Q: The target is YmgB from Pantoea: MITMQQSTSDLAIIEFFRSEGEHLAQETELLGRVIRNIVSDEKRVTNKAIILYLIAELESTDDEFHIELLRRTLEIVVGRTPDDAGV

The starting binder is a nanobody, numbered sequentially rather than by an antibody scheme: QVQLQESGGGLVQAGGSLRLSCTTSGFTSSRGAISWFRQAPGEEREFVGAIFLIIGFTDYADSVKGRFTISRDNAKNTFYLQMNSLKTEDTAVYYCAKNRPGARSLSDPSYHYWGQGTQVTVSS

Predicted complex (target, then binder):
Amino acid sequence: MITMQQSTSDLAIIEFFRSEGEHLAQETELLGRVIRNIVSDEKRVTNKAIILYLIAELESTDDEFHIELLRRTLEIVVGRTPDDAGV
Amino acid sequence: QVQLQESGGGLVQAGGSLRLSCTTSGFTSSRGAISWFRQAPGEEREFVGAIFLIIGFTDYADSVKGRFTISRDNAKNTFYLQMNSLKTEDTAVYYCAKNRPGARSLSDPSYHYWGQGTQVTVSS
Repeated sequence: MITMQQSTSDLAIIEFFRSEGEHLAQETELLGRVIRNIVSDEKRVTNKAIILYLIAELESTDDEFHIELLRRTLEIVVGRTPDDAGV
Repeated sequence: QVQLQESGGGLVQAGGSLRLSCTTSGFTSSRGAISWFRQAPGEEREFVGAIFLIIGFTDYADSVKGRFTISRDNAKNTFYLQMNSLKTEDTAVYYCAKNRPGARSLSDPSYHYWGQGTQVTVSS
């Protein structure tokens, strides 16, 4: 089975967030925290892990500012993840 | 009280298609995931795929990627597992299940609500 280029894909999402500078500063900070949580849980950092951790946080957050930040960050990561389903 | 009921199982020839349904009741939250698992006789229960309710993100086991698709019909409180290009190794009892919100893994005993299962048999 051909798998996506894991290291290239992982670097691409991180590089995209960083390349947007101040436009995505809050999203980049959130992403950094999420990555640290994944590493702290001794899991491999992948786009799927990032998505699962962002969803878990979104499900436990009731602050409107953080909900919007999480949704924006999720949309970017999901949209840039090589998918295992169509469209 | 959360209740899940599977339907749509049956006998189908290899290469064929089948659509399973999971009718849900008793939850009003758009949180957590509805997942499909399967279990063949003498085997451990195996993750098939999931749909997260809050954003519609789907994920699938490698063994079914590209052949199985999960979808939902909110008006009917029903989730579907569309199974295409079926193989004899897809023969199993299929269960739908619901986890609690905030789970960080899909392969975990965090699933607290289970249906009774529906049999799928793929003949060669």

Where do they meet?

A: On a mostly helical surface. The binder's CDR2 covers a hydrophobic patch formed by target I51, L52, I55, L58 and L74. CDR1 and CDR3 hydrogen-bond to target E59, while target D41, K48 and D84 form salt bridges with the binder. All structures and binding effects here are computed, not measured.

Q: Binder L106 in CDR3 rests against target L52. Does L106→H undermine what the starting design does well?

A: No, it is predicted to keep pace. Histidine only grazes target L52, and binder D59 loses its packing against target K48, so these contacts seem to matter little. The start remains the current lead.

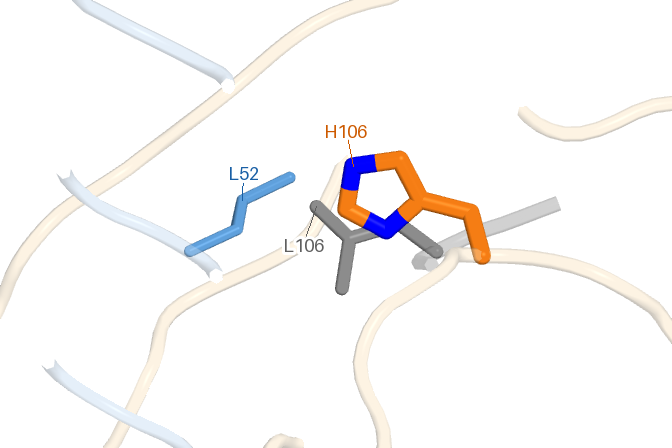
L106→H beside target L52, with the old side chain gray, the new one orange and target residues blue. Dashes in these pictures mark polar contacts in a single prediction; the text follows the consensus of the predictions, so the two can differ.

Q: Binder R31 in CDR1 hydrogen-bonds to target E59's backbone. In CDR2, F52 touches target L52 and I55, and F57 touches target I51 and I55. How do R31→H, F52→W and F57→D alter the interaction?

A: The predicted interaction is greatly diminished, with no reliable pose. Aspartate on a hydrophobic patch is a plausible cause, but no edit is isolated.

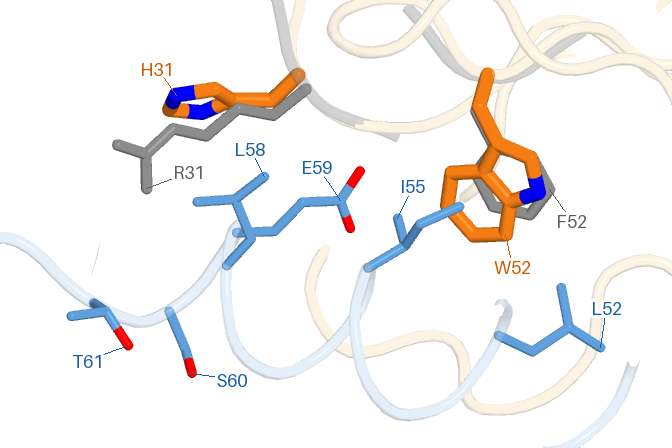
R31→H and F52→W overlaid on the earlier pose, near target L52, I55 and E59.

Q: Were the binder to carry only F52→R, replacing that ring against target L52 and I55, how would it fare?

A: Likely far worse: the prediction cannot place it confidently. Burying a charge against two hydrophobic side chains is probably costly.

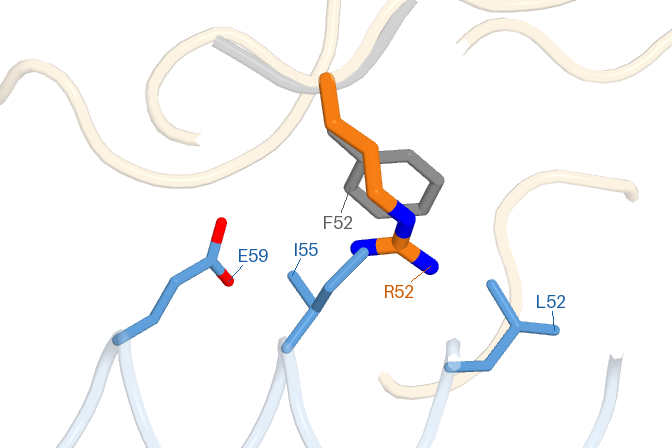
F52→R overlaid on the earlier pose, near target L52 and I55.

Q: Binder R31 and the G32 backbone hydrogen-bond to target E59, while R104 in CDR3 pairs with target D41 and touches target Y53. Do R31→T, G32→R and R104→I favour binding or disfavour it?

A: They are predicted to disfavour it strongly. No dependable pose emerges. Disturbed bonding around target E59 might contribute, but the edits cannot be separated.

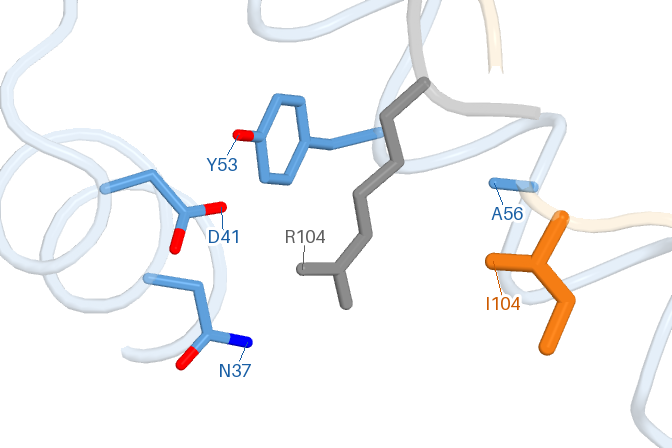
R104→I overlaid on the earlier pose, near target D41 and Y53.

Q: Binder F52 covers target L52 and I55, whereas binder L53 in CDR2 and Y111 in CDR3 make no lasting contact. Comment on F52→R, L53→G and Y111→G.

A: They heavily disfavour modelled binding and leave the pose uncertain. F52→R does that alone, so the glycines' effect is hidden.

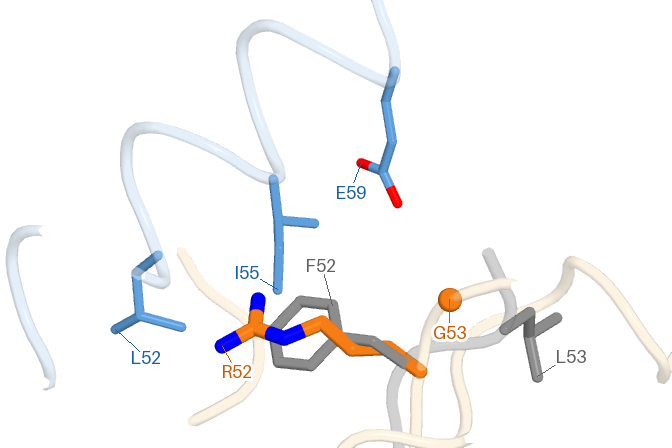
F52→R and L53→G overlaid on the earlier pose, near target L52 and I55.

Q: Binder G32 and G102 bond to target E59 through their backbones. Binder T58 grazes target D84 and A85, and binder A103 grazes target L52, A56 and E59. Are G32→Y, T58→A, G102→D and A103→S expected to increase affinity?

A: No; a large decrease is expected, without a settled pose. The new aspartate may repel target E59, though it is not tested alone.

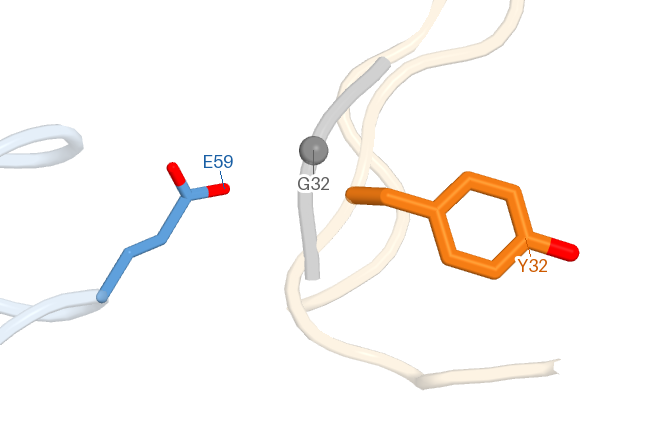
G32→Y overlaid on the earlier pose, near target E59.

Q: Binder T28 in CDR1 has no steady contact, R31 holds target E59, F52 covers the hydrophobic patch and A103 skims its edge. Do T28→S, R31→L, F52→R and A103→G undermine the current lead?

A: Yes, severely, according to the prediction, which finds no trustworthy arrangement. Again, F52→R could suffice.

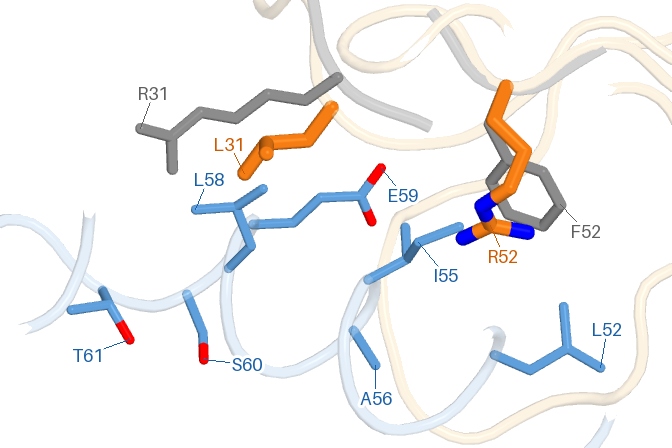
F52→R and R31→L overlaid on the earlier pose, near target L52, I55 and E59.

Q: Binder F57 and L106 touch the hydrophobic patch, and binder D59 and R104 form salt bridges with target K48 and D41. How would a design with F57→T, D59→G, R104→K and L106→S fare?

A: Likely far worse, with no convincing modelled complex. Removing an aromatic ring and the charge facing target K48 together may cost too much.

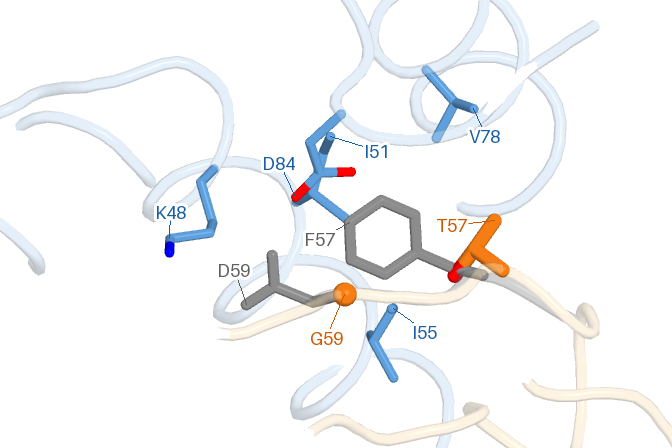
F57→T and D59→G overlaid on the earlier pose, near target K48, I51 and I55.

Q: Binder R31 lies against target E59 and bonds to its backbone. Does R31→L alone favour binding or disfavour it?

A: It strongly disfavours predicted binding, and the pose is unresolved. Leucine's side chain cannot donate a hydrogen bond, which probably suits this polar edge poorly.

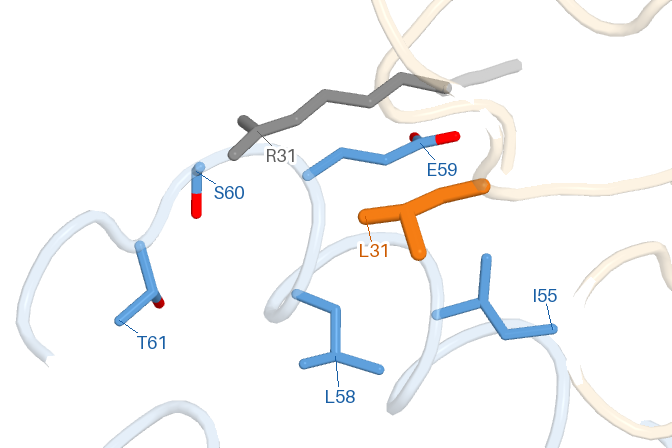
R31→L near target L58, E59 and S60.

Q: Binder F57 sits on target I51 and I55. Comment on F57→Y.

A: It favours predicted binding, and this design becomes the current lead. Tyrosine keeps both contacts and adds target V78, suggesting that the slightly longer aromatic side chain covers the patch more fully.

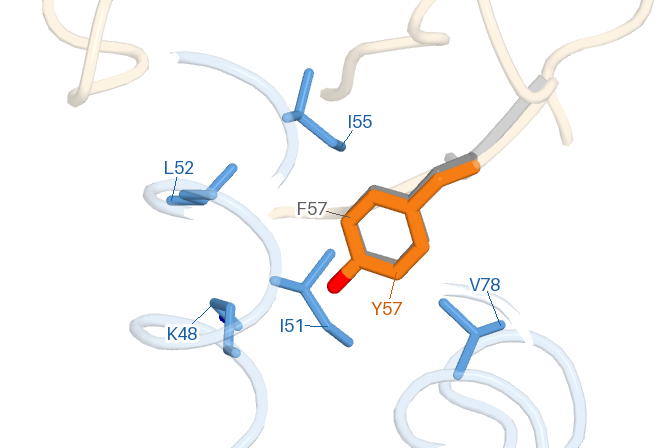
F57→Y near target I51, I55 and V78.

Q: Binder Y57 now touches target I51, I55 and V78, binder D59 pairs with target K48, and binder A103 brushes target L52 and A56. Are Y57→I, D59→K and A103→I expected to increase affinity?

A: No; a steep decrease is expected, and no clear pose remains. Lysine facing target K48 and the missing ring are both plausible causes.

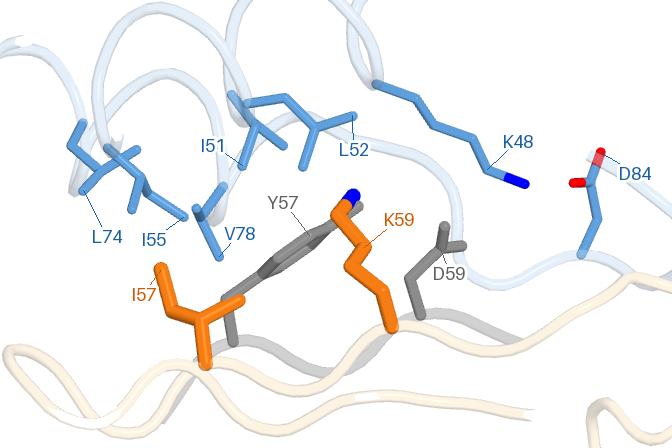
Y57→I and D59→K near target K48, I51 and V78.

Q: Binder R31 and G102 bond to target E59, R104 meets target D41 and Y53, and P109 in CDR3 has no regular contact. Do R31→K, G102→A, R104→I and P109→S undermine the current lead?

A: No, they are predicted to build on it, and all four carry forward. Both bonds to target E59 persist, and alanine adds packing against target A56. Isoleucine keeps target Y53 but gives up the salt bridge. Added nonpolar contact may outweigh that loss, though no single edit can be credited.

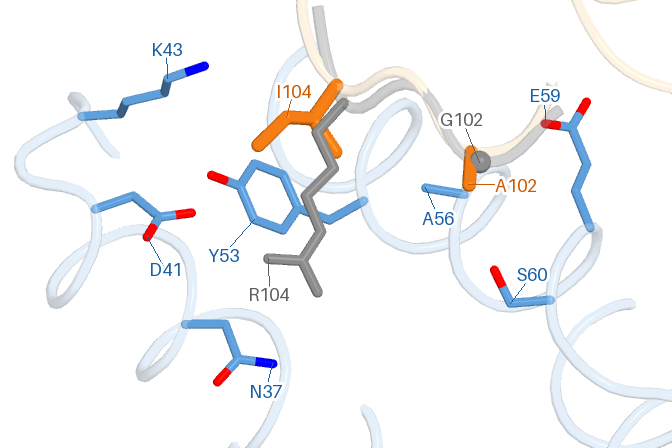
R104→I and G102→A near target D41, Y53 and A56.

Q: Binder Y57 covers the patch, A102 touches target A56, I104 touches target Y53, and Y111 has no steady partner. How do Y57→F, A102→G, I104→R and Y111→G alter the interaction?

A: It is greatly diminished in the prediction. Phenylalanine keeps tyrosine's contacts, position 102 loses target A56, and arginine regains target D41. Those changes hardly explain so large a drop; glycine at 111 might loosen CDR3.

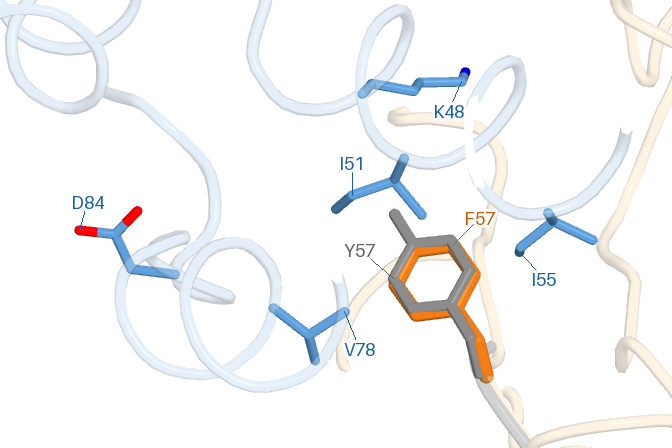
Y57→F near target I51, I55 and V78.

Q: Binder K31 and A102 bond to target E59, A102 also touches target A56, and A103 brushes target L52 and A56. How would K31→L, A102→G and A103→G fare?

A: Likely worse than the current lead. In the model, leucine still touches target E59 but loses its hydrogen bond. Position 102 keeps its backbone bond without touching target A56, and 103 loses steady contact. Each loss could contribute.

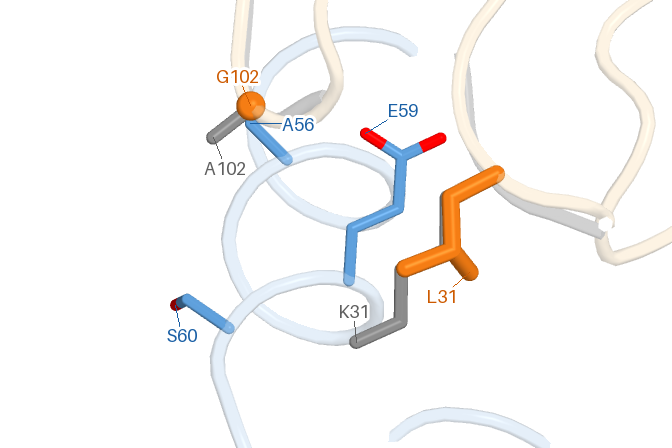
A102→G and K31→L near target A56 and E59.

Q: The binder's own I55, in CDR2, contacts target I55 and L74. Binder A103 grazes target L52 and A56, while S30 in CDR1 and N99 in CDR3 lack stable contacts. Do S30→N, I55→V, N99→S and A103→V favour binding or disfavour it?

A: They favour it in the prediction, and this becomes the current lead. The edited positions keep essentially the same contacts, and binder P101 stops packing against target E59, so the contacts do not explain the gain.

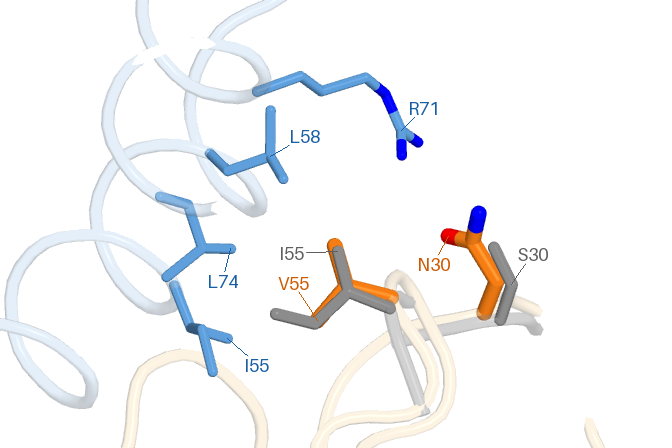
I55→V and S30→N, shown with target I55, L58 and L74.

Q: Binder G32 bonds to target E59, I54 in CDR2 touches target L58 and E59, and S107 in CDR3 has no lasting contact. Comment on G32→H, I54→L and S107→A.

A: They favour computed binding and join the current lead. Histidine retains the backbone bond, and leucine the same packing partners. Binder K31 exchanges its bond to target E59's backbone for a salt bridge with target D62. That may help, but cannot be traced to one edit.

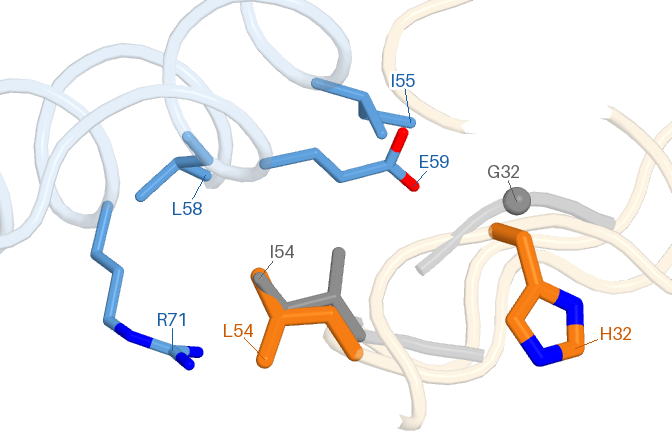
I54→L and G32→H near target L58 and E59.

Q: Binder K31 now meets target E59 and D62, V55 and Y57 cover the patch, and V103 skims target L52, A56 and E59. Are K31→R, V55→I, Y57→F and V103→G expected to increase affinity?

A: No; a large decrease is expected, with no reliable placement. The first three restore starting residues, so suspicion falls tentatively on glycine making CDR3 too flexible.

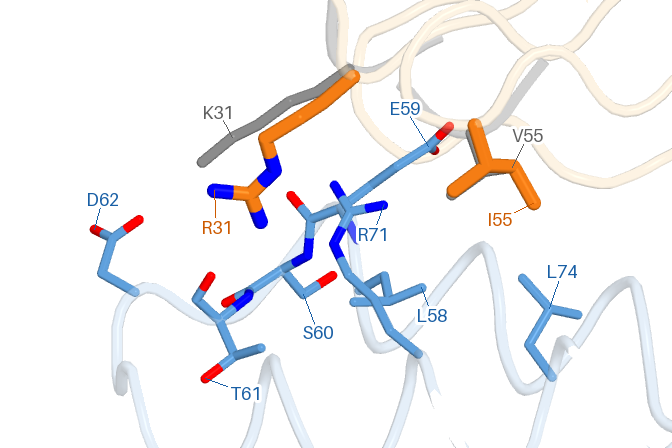
K31→R and V55→I overlaid on the earlier pose, near target E59, D62 and L74.

Q: Binder K31 pairs with target D62, V55 touches target I55 and L74, A102 meets target A56 and E59, and I104 now touches target K43 and Y53. Do K31→R, V55→I, A102→G and I104→R undermine the current lead?

A: No, they are predicted to keep pace, so it stays unchanged. Binder R31 keeps target D62 and bonds to target E59's backbone, and position 55 keeps its partners. Binder R104 retains target Y53, pairs with target D41 and makes a backbone hydrogen bond with target K43. Glycine loses target A56. The polar gains may balance the lost packing.

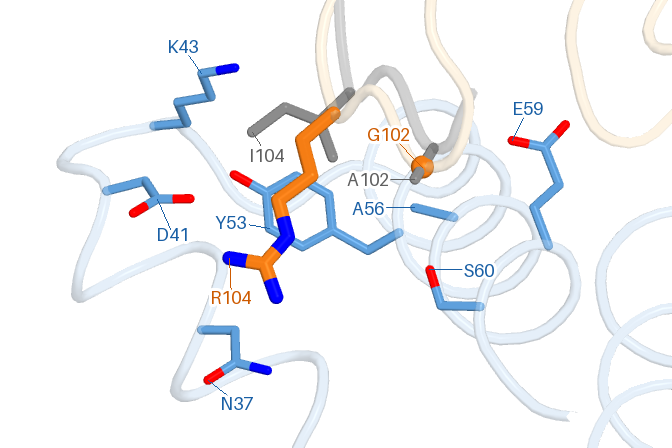
I104→R and A102→G near target D41, K43, Y53 and A56.

Q: Which design is best overall?

A: The one completed by G32→H, I54→L and S107→A. It has a confidently modelled interface and is predicted to bind far better than the start: QVQLQESGGGLVQAGGSLRLSCTTSGFTSNKHAISWFRQAPGEEREFVGAIFLLVGYTDYADSVKGRFTISRDNAKNTFYLQMNSLKTEDTAVYYCAKSRPAVISLADSSYHYWGQGTQVTVSS

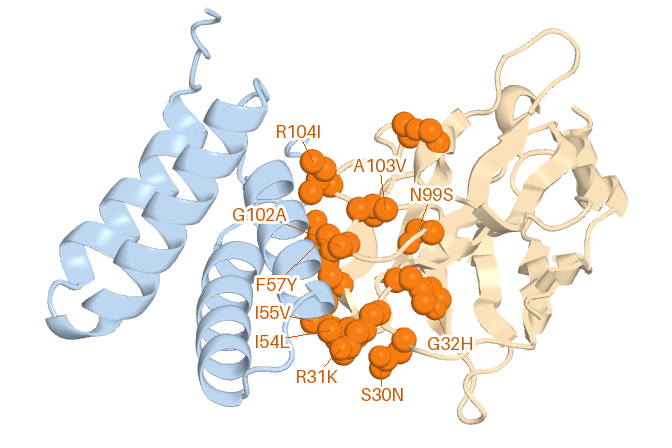
The final complex, with the target pale blue, the binder pale orange and side chains that differ from the start as orange spheres.

Q: What does this target want from a binder?

A: The predictions favour a hydrophobic CDR2: F52 against target L52 and I55, aliphatic residues at 54 and 55 against target L58 and L74, and an aromatic at 57. Tyrosine there is the only gain isolated to one edit.

Around that core, they favour binder D59 opposite target K48, lysine or arginine at binder 31 near target E59 and D62, and backbone bonds from binder 32 and 102 to target E59. Binder 102 accepts alanine or glycine, and 104 can meet target Y53 with isoleucine or arginine, depending on the accompanying edits.

They disfavour arginine at binder 52 and leucine at 31. Designs with a nonaromatic 57, a replaced D59, or glycine at 103 or 111 also fare poorly, though that evidence comes only from combined edits.